Designing a minibinder for a phosphotransferase IIA component

How does a small helical protein cover a surface where oily side chains lie among charged ones? Burying hydrocarbon is generally favorable, while taking water away from a charge is costly unless a partner replaces it. The mannitol/fructose-specific IIA component (Ntr-type) of a Chromatiaceae phosphotransferase system poses this problem at a site made mostly of helices and loops.

The target sequence is: MLPPELIVERRIACCVEVTSKKRLLETLGELLASASSSLSPETIFERLVERERLGSTGLGHGIALPHARVPEIKEPIGAFVQLTNGIDYDAIDGVRVDLAFALLVPEAANEMHLKLLADLAGKFSDPDLRTHLRQAAAPSEVLALLAASTP

The starting binder, 92 residues long, is: SREEVLDAQEELRKKIIKAGLPPIIVFIYLVMAEAVENVGATPEQLEEFYDRFLELYKKNRKKYPSAKNDVKIGHELFDEFIEYIKELKKRN

Here is the predicted structure of the unmutated complex.
């Protein structure tokens, strides 16, 4: 069950054309920054990259779930990108990533961190959802798909 | 003991890859190790997290063919990881 304000249309981008993991994380940082007046896209990018050093957040099947804990927010913030073409992401299954959901979590929210990542990983384990996300042409379609199992 | 948690994490990653488990299970273990290292998650919180993920994974897995024994093998490795974390916390 996802928090109602976690993802909104303006933080969803479809048919994005980037060719590298760095550019994808930069794009996600820009989308996430639109939800906060206190975080720059550059700061968010740095936090996401810092997390990637611990191990790739590519969870397989073309999905990445980059995430970071940040002290500057009080509620979790999500962003989503669908790529026109998959990119190398160092995912364990070697599959190129074309769907990415980025998550920022308040640094003080220990239980929220675990629950959100379990829920998101569980949702993306659904092959039907992955297929529909790849076919979506507009942010409103993506939002409807991600919100389908709402609280 | 941070170094010890990171070592256990890497060994578990190698076992999961060798066993042919789905990459999403590897990701879940990364999240659990991150939670222990950075937020001091207890074995009980990790068990709740893993059970929550498995409930959704099993539901979605029924729709499509998946690796044989992936849930069973994953649970065995999860139990091994939890016992290791418990041993580390006894030292502290």
């Amino acid at each position: 069950m996802l928090p109602p304000e976690l993802i909104v249309e303006r933080r969803i981008a479809c048919c994005v054309e980037v060719t590298s993991k760095k550019r994808l994380l930069e794009t996600l940082g820009e989308l996430l920054a639109s939800a906060s007046s206190s975080l720059s896209p550059e700061t968010i990018f740095e936090r996401l990259v810092e997390r990637e050093r611990l191990g790739s957040t590519g969870l397989g099947h073309g999905i990445a779930l980059p995430h970071a804990r940040v002290p500057e927010i009080k509620e979790p913030i999500g962003a989503f990108v669908q790529l026109t073409n998959g990119i190398d992401y160092d995912a364990i299954d070697g599959v190129r990533v074309d769907l990415a959901f980025a998550l920022l979590v308040p640094e003080a929210a220990n239980e929220m961190h675990l629950k959100l990542l379990a829920d998101l990983a569980g949702k993306f384990s659904d092959p039907d959802l992955r297929t529909h996300l790849r076919q979506a042409a507009a942010p409103s379609e993506v939002l409807a798909l991600l919100a389908a199992s709402t609280p | 003991s941070r170094e010890e948690v990171l070592d256990a994490q890497e060994e578990l990653r190698k076992k999961i890859i060798k066993a042919g488990l789905p990459p999403i299970i590897v990701f879940i273990y990364l999240v659990m190790a991150e939670a222990v290292e950075n937020v001091g998650a207890t074995p009980e919180q990790l068990e709740e997290f893993y059970d929550r993920f498995l409930e959704l994974y099993k539901k979605n897995r029924k729709k499509y063919p998946s690796a044989k024994n992936d849930v069973k093998i994953g649970h065995e490795l999860f139990d091994e990881f939890i016992e290791y974390i418990k041993e580390l916390k006894k030292r502290n």

Every structure here is computed, and every outcome comes from comparing modelled interfaces rather than from measurement. Each design is made from, and judged against, the best one so far, called the parent sequence.

1. What does N60H, in the binder's third helix, do? Predicted binding is much stronger, and this becomes the parent sequence. Binder Asn60 hydrogen-bonds to the target's Ser125 and Gly122 backbone, whereas histidine has no lasting contact. The binder shifts: its Ile24 loses a backbone hydrogen bond to target Leu59, while its fourth helix engages, with His75 bonding to the backbone of target Ala118 and Phe78 meeting target Leu114. The benefit probably comes from this repositioning.

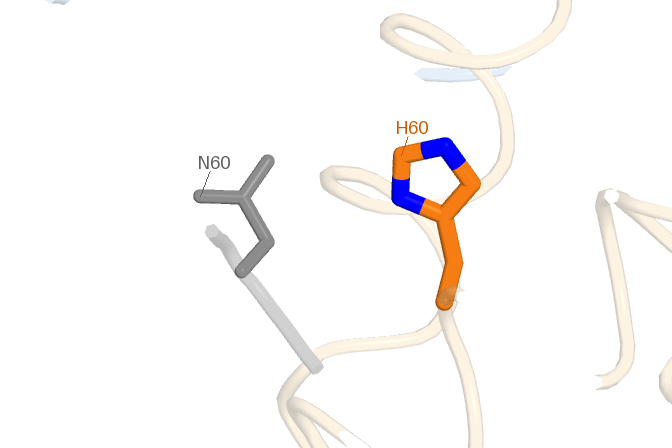
N60H, with the old binder laid onto the new pose, the old side chain gray and the new orange; target residues, blue in close-ups, are too distant to be drawn. Here and below, any dashes link polar atoms that lie close in one sampled model; the text goes by what most predictions agree on, which may be fewer bonds.

2. How does L30F/A35H/F78Q, spanning the second and fourth helices, fare? It is strongly disfavored by the calculation. Binder Phe30 rests against target Ile92, which leucine only grazes, and His35 adds target Asn110 and a hydrogen bond to His113. Binder Gln78 bonds to the backbone of target Leu114 but gives up phenylalanine's contacts with Lys115 and Ala118. The new hydrogen bonds may not repay the burial of polar groups, though no single edit can be blamed.

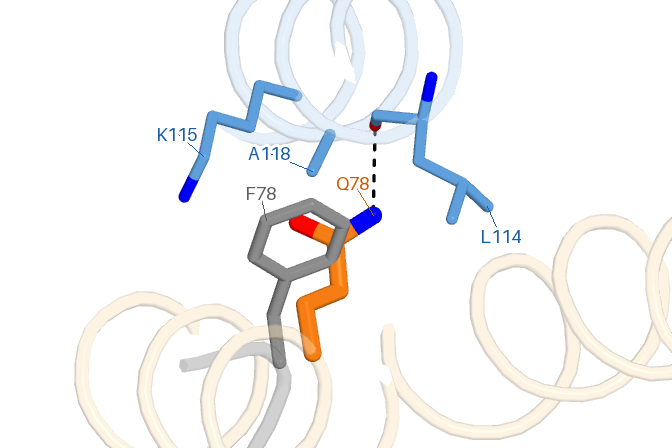
F78Q, with target Leu114, Lys115 and Ala118.

3. What follows from F27K, in the second helix? The result is a far poorer predicted binder. Binder Phe27 lies among the target's Thr57, Leu59, Leu65, Ile92 and Ala121, and with lysine there, no reliable bound arrangement emerges. A likely reason is that this largely nonpolar patch offers nothing to compensate a buried charge.

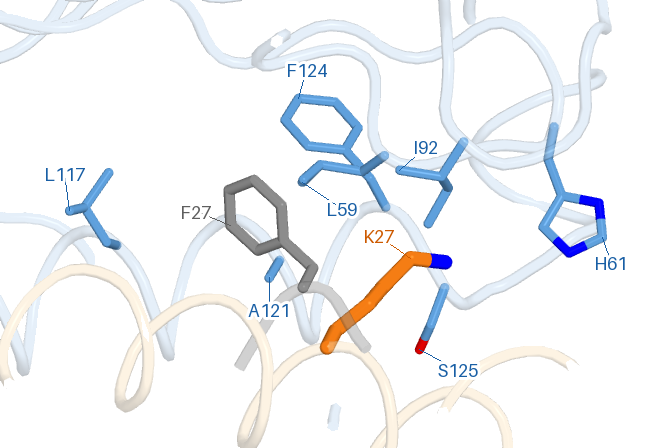
F27K, with target residues including Leu59, Ile92, Leu117 and Ala121.

4. And V31M/V71K/F78E, across the second and fourth helices? This design underperforms in silico. Binder Met31 keeps valine's contact with target Leu117 and adds His67, while Lys71, like valine, lies against target Gly122. Binder Glu78 retains target Lys115, loses Leu114 and Ala118, and sits near the negative Asp119. Repulsion and lost nonpolar contact are plausible costs, but the three edits are not separated.

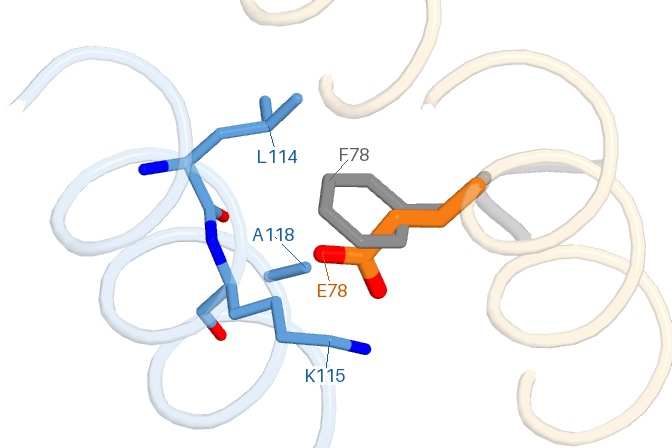
F78E, with target Leu114, Lys115 and Ala118.

5. What about Q9Y, in the first helix? It is predicted to be very harmful. Neither glutamine nor tyrosine holds a steady contact with the target, yet the binder shifts its position. The contacts do not explain this result.

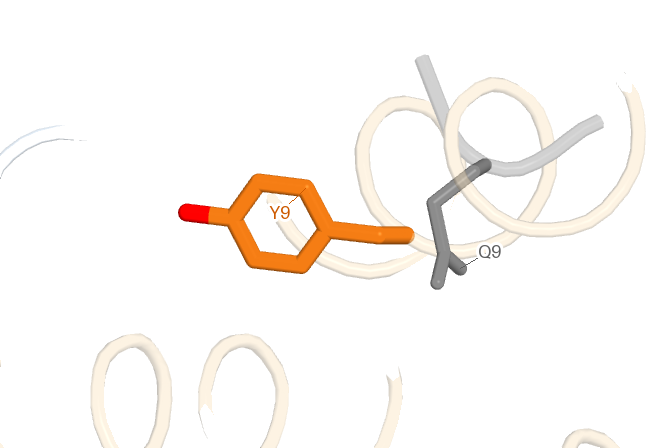
Q9Y, with the old binder laid onto the new pose and no target residue near enough to draw.

6. Where does F27N/E34D/H75S, which shortens three side chains, lead? Predicted binding is much weaker, and the binder can no longer be placed with confidence. In the parent sequence, Phe27 covers the patch around target Leu59, Glu34 forms a salt bridge with target Arg51, and His75 bonds to the backbone of target Ala118. Loss of the ring is a reasonable suspect given F27K, although the other edits may contribute.

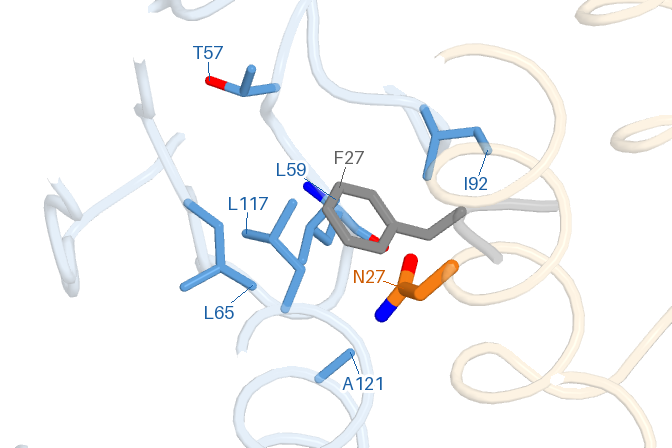
F27N, with target residues including Thr57, Leu59, Leu65 and Ala121.

7. What does F78V do in the fourth helix? It outperforms the parent sequence by a wide margin in silico and is carried forward. Valine keeps the contacts with target Leu114 and Lys115 and lets go of Ala118. Meanwhile, binder Met32 reaches target Leu114, and binder Ile82 reaches target Lys115. A smaller side chain that remains nonpolar seems to let its neighbors settle against this target helix.

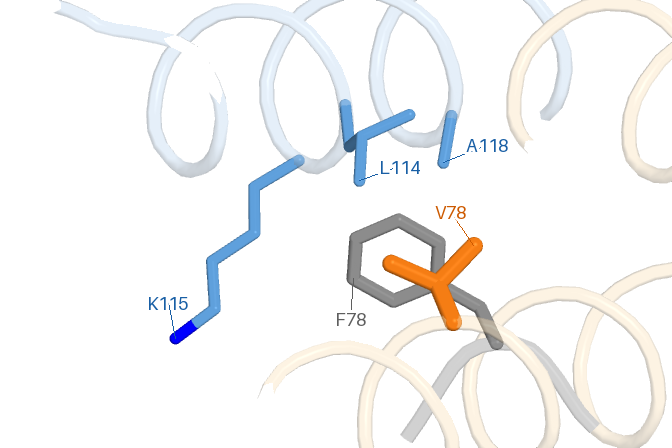
F78V, with target Leu114, Lys115 and Ala118.

8. How does F27M, exchanging a ring for a flexible nonpolar chain, compare? The calculation strongly disfavors it. Binder Met27 still touches target Thr57, Leu59 and Leu65, but it misses Ala121. Hydrophobicity alone appears insufficient, and the broad, rigid ring may be what spans the gap between the target's loop residues and its helix.

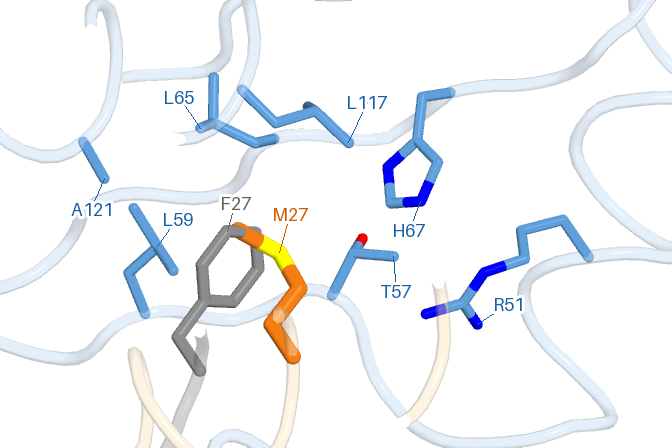
F27M, with target residues including Thr57, Leu59, Leu65 and Ala121.

9. What happens with E34A, in the second helix? The edit is predicted to be harmless but no improvement, so the parent sequence stays. Binder Glu34 has a salt bridge with target Arg51 and a hydrogen bond to His67, and alanine trades both for contact with target Leu54. Elsewhere, binder Lys86 loses its salt bridge with target Glu111, while binder Ile17 meets target Ile92 and binder His75 bonds to target Asp119. These changes may cancel, or the charge pairs may barely repay the water they displace.

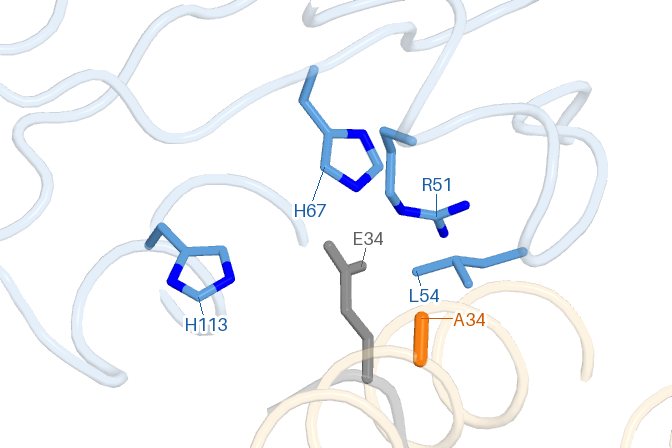
E34A, with target Arg51, Leu54, His67 and His113.

10. What comes of V39E/D79V/K86Y, which rearranges charge on the second and fourth helices? It makes a poorer predicted binder. Binder Glu39 hydrogen-bonds to target Asn110, which valine only brushes. Binder Val79 lacks aspartate's faint contact with target Lys115, and Tyr86 lacks lysine's salt bridge with target Glu111. Weaker charge complementarity may matter, but that bridge also disappears with E34A at no net cost, so the cause is unresolved.

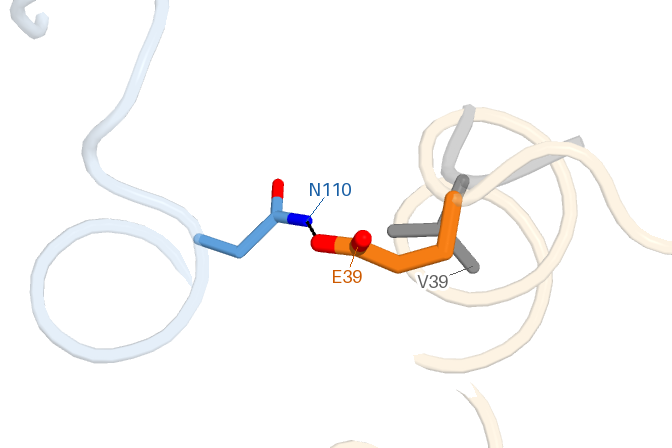
V39E, with target Asn110.

11. How about L30M/M32L/E37I, all in the second helix? The combination is predicted to be helpful and becomes the parent sequence. Binder position 30 goes from grazing target Ile92 to lying against Gly55, position 32 loosens its contact with target Leu114, and position 37, previously free, just reaches target Leu54. Binder Glu34 also meets Leu54, binder Gln9 bonds to that residue's backbone, and binder Arg2 pairs with target Glu50. Better coverage around Leu54 may explain the gain, which belongs to the three edits together.

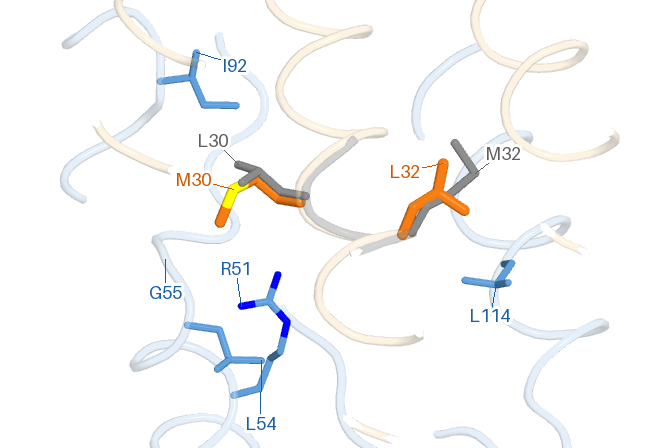
L30M/M32L, with target Arg51, Leu54, Gly55, Ile92 and Leu114.

12. What is the effect of V78Q, in the fourth helix? Predicted binding is weaker, so valine stays. Glutamine keeps target Leu114 and exchanges Lys115 for Ala118. Binder His75 regains its bond to the Ala118 backbone but leaves target Asp119, while binder Ile24 and Met30 lose target Leu59 and Gly55, respectively. A longer, polar side chain probably fits this spot less well and disturbs packing farther away.

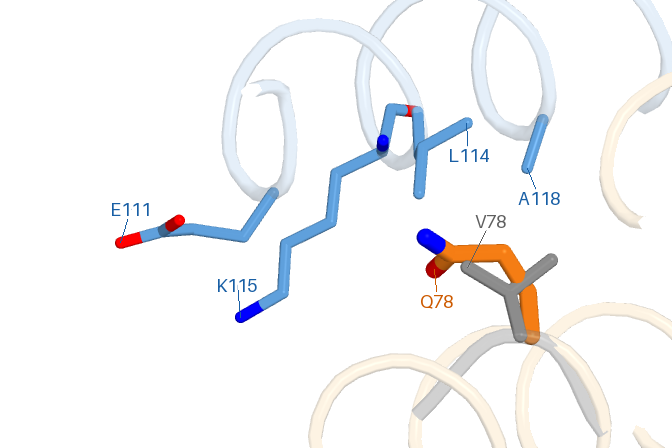
V78Q, with target Glu111, Leu114, Lys115 and Ala118.

13. What does I24H, early in the second helix, bring? The calculation has no real preference, and the edit is not kept. Binder Ile24 touches target Leu59 and Ala121, whereas histidine keeps only Ala121. Neighboring binder Pro23 gains contact with target Ile92, which may make up the difference.

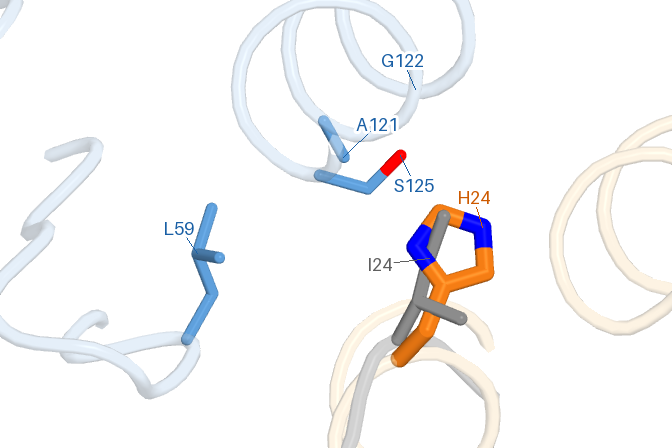
I24H, with target Leu59, Ala121, Gly122 and Ser125.

14. And R2H, at the start of the first helix? Predicted binding is about the same, and the parent sequence stands. Binder Arg2 forms a salt bridge with target Glu50, while histidine finds no steady partner. A charge pair so near the chain's end is probably well hydrated and worth little.

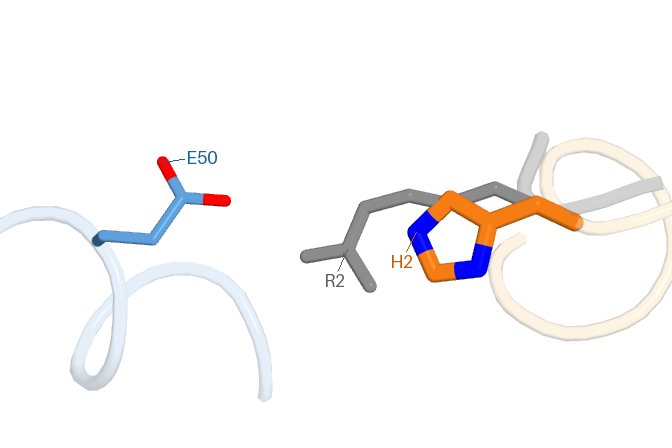
R2H, with target Glu50.

15. How does V26I, adding one carbon in the second helix, turn out? It performs on a par with the parent sequence in silico and is not adopted. Both side chains rest on target Ile92, and the extra carbon finds no new partner.

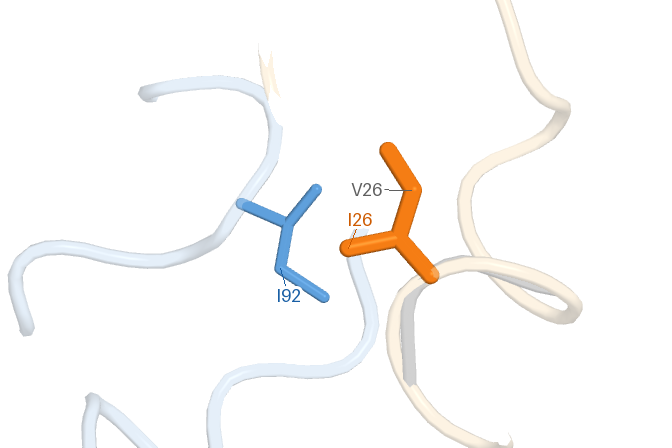
V26I, with target Ile92.

The best design overall is design 11, which carries L30M/M32L/E37I/N60H/F78V. It is a far better predicted binder than the starting sequence, and its interface is modelled with confidence.

Its sequence is: SREEVLDAQEELRKKIIKAGLPPIIVFIYMVLAEAVINVGATPEQLEEFYDRFLELYKKHRKKYPSAKNDVKIGHELVDEFIEYIKELKKRN

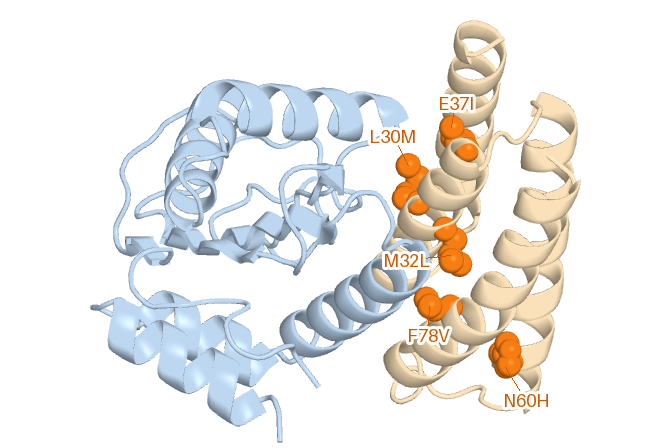
The whole final complex, with the target pale blue, the binder pale orange and the side chains that differ from the start as orange spheres.

What, then, does this target want? The predictions favor a largely nonpolar face built from the binder's second and fourth helices. The clearest preference is for aromatic Phe27 against target Thr57, Leu59, Leu65 and Ala121, where neither lysine nor methionine substitutes. At binder position 78, they favor small, nonpolar valine against target Leu114 and Lys115. Binder Ile28, Val31, Ala35, Val71, His75 and Ile82 line the same target helix, though their individual contributions are untested. Histidine is preferred to asparagine at binder position 60, apparently for how the binder then sits, and Met30, Leu32 and Ile37 are favored as a set.

Binder positions 2, 24, 26 and 34 each tolerate the single edit tried, suggesting that individual salt bridges count for less than nonpolar fit. The predictions argue against removing the ring at position 27, placing a bulky or polar side chain at position 78, and putting tyrosine at position 9, where an edit can be costly even without a steady contact with the target.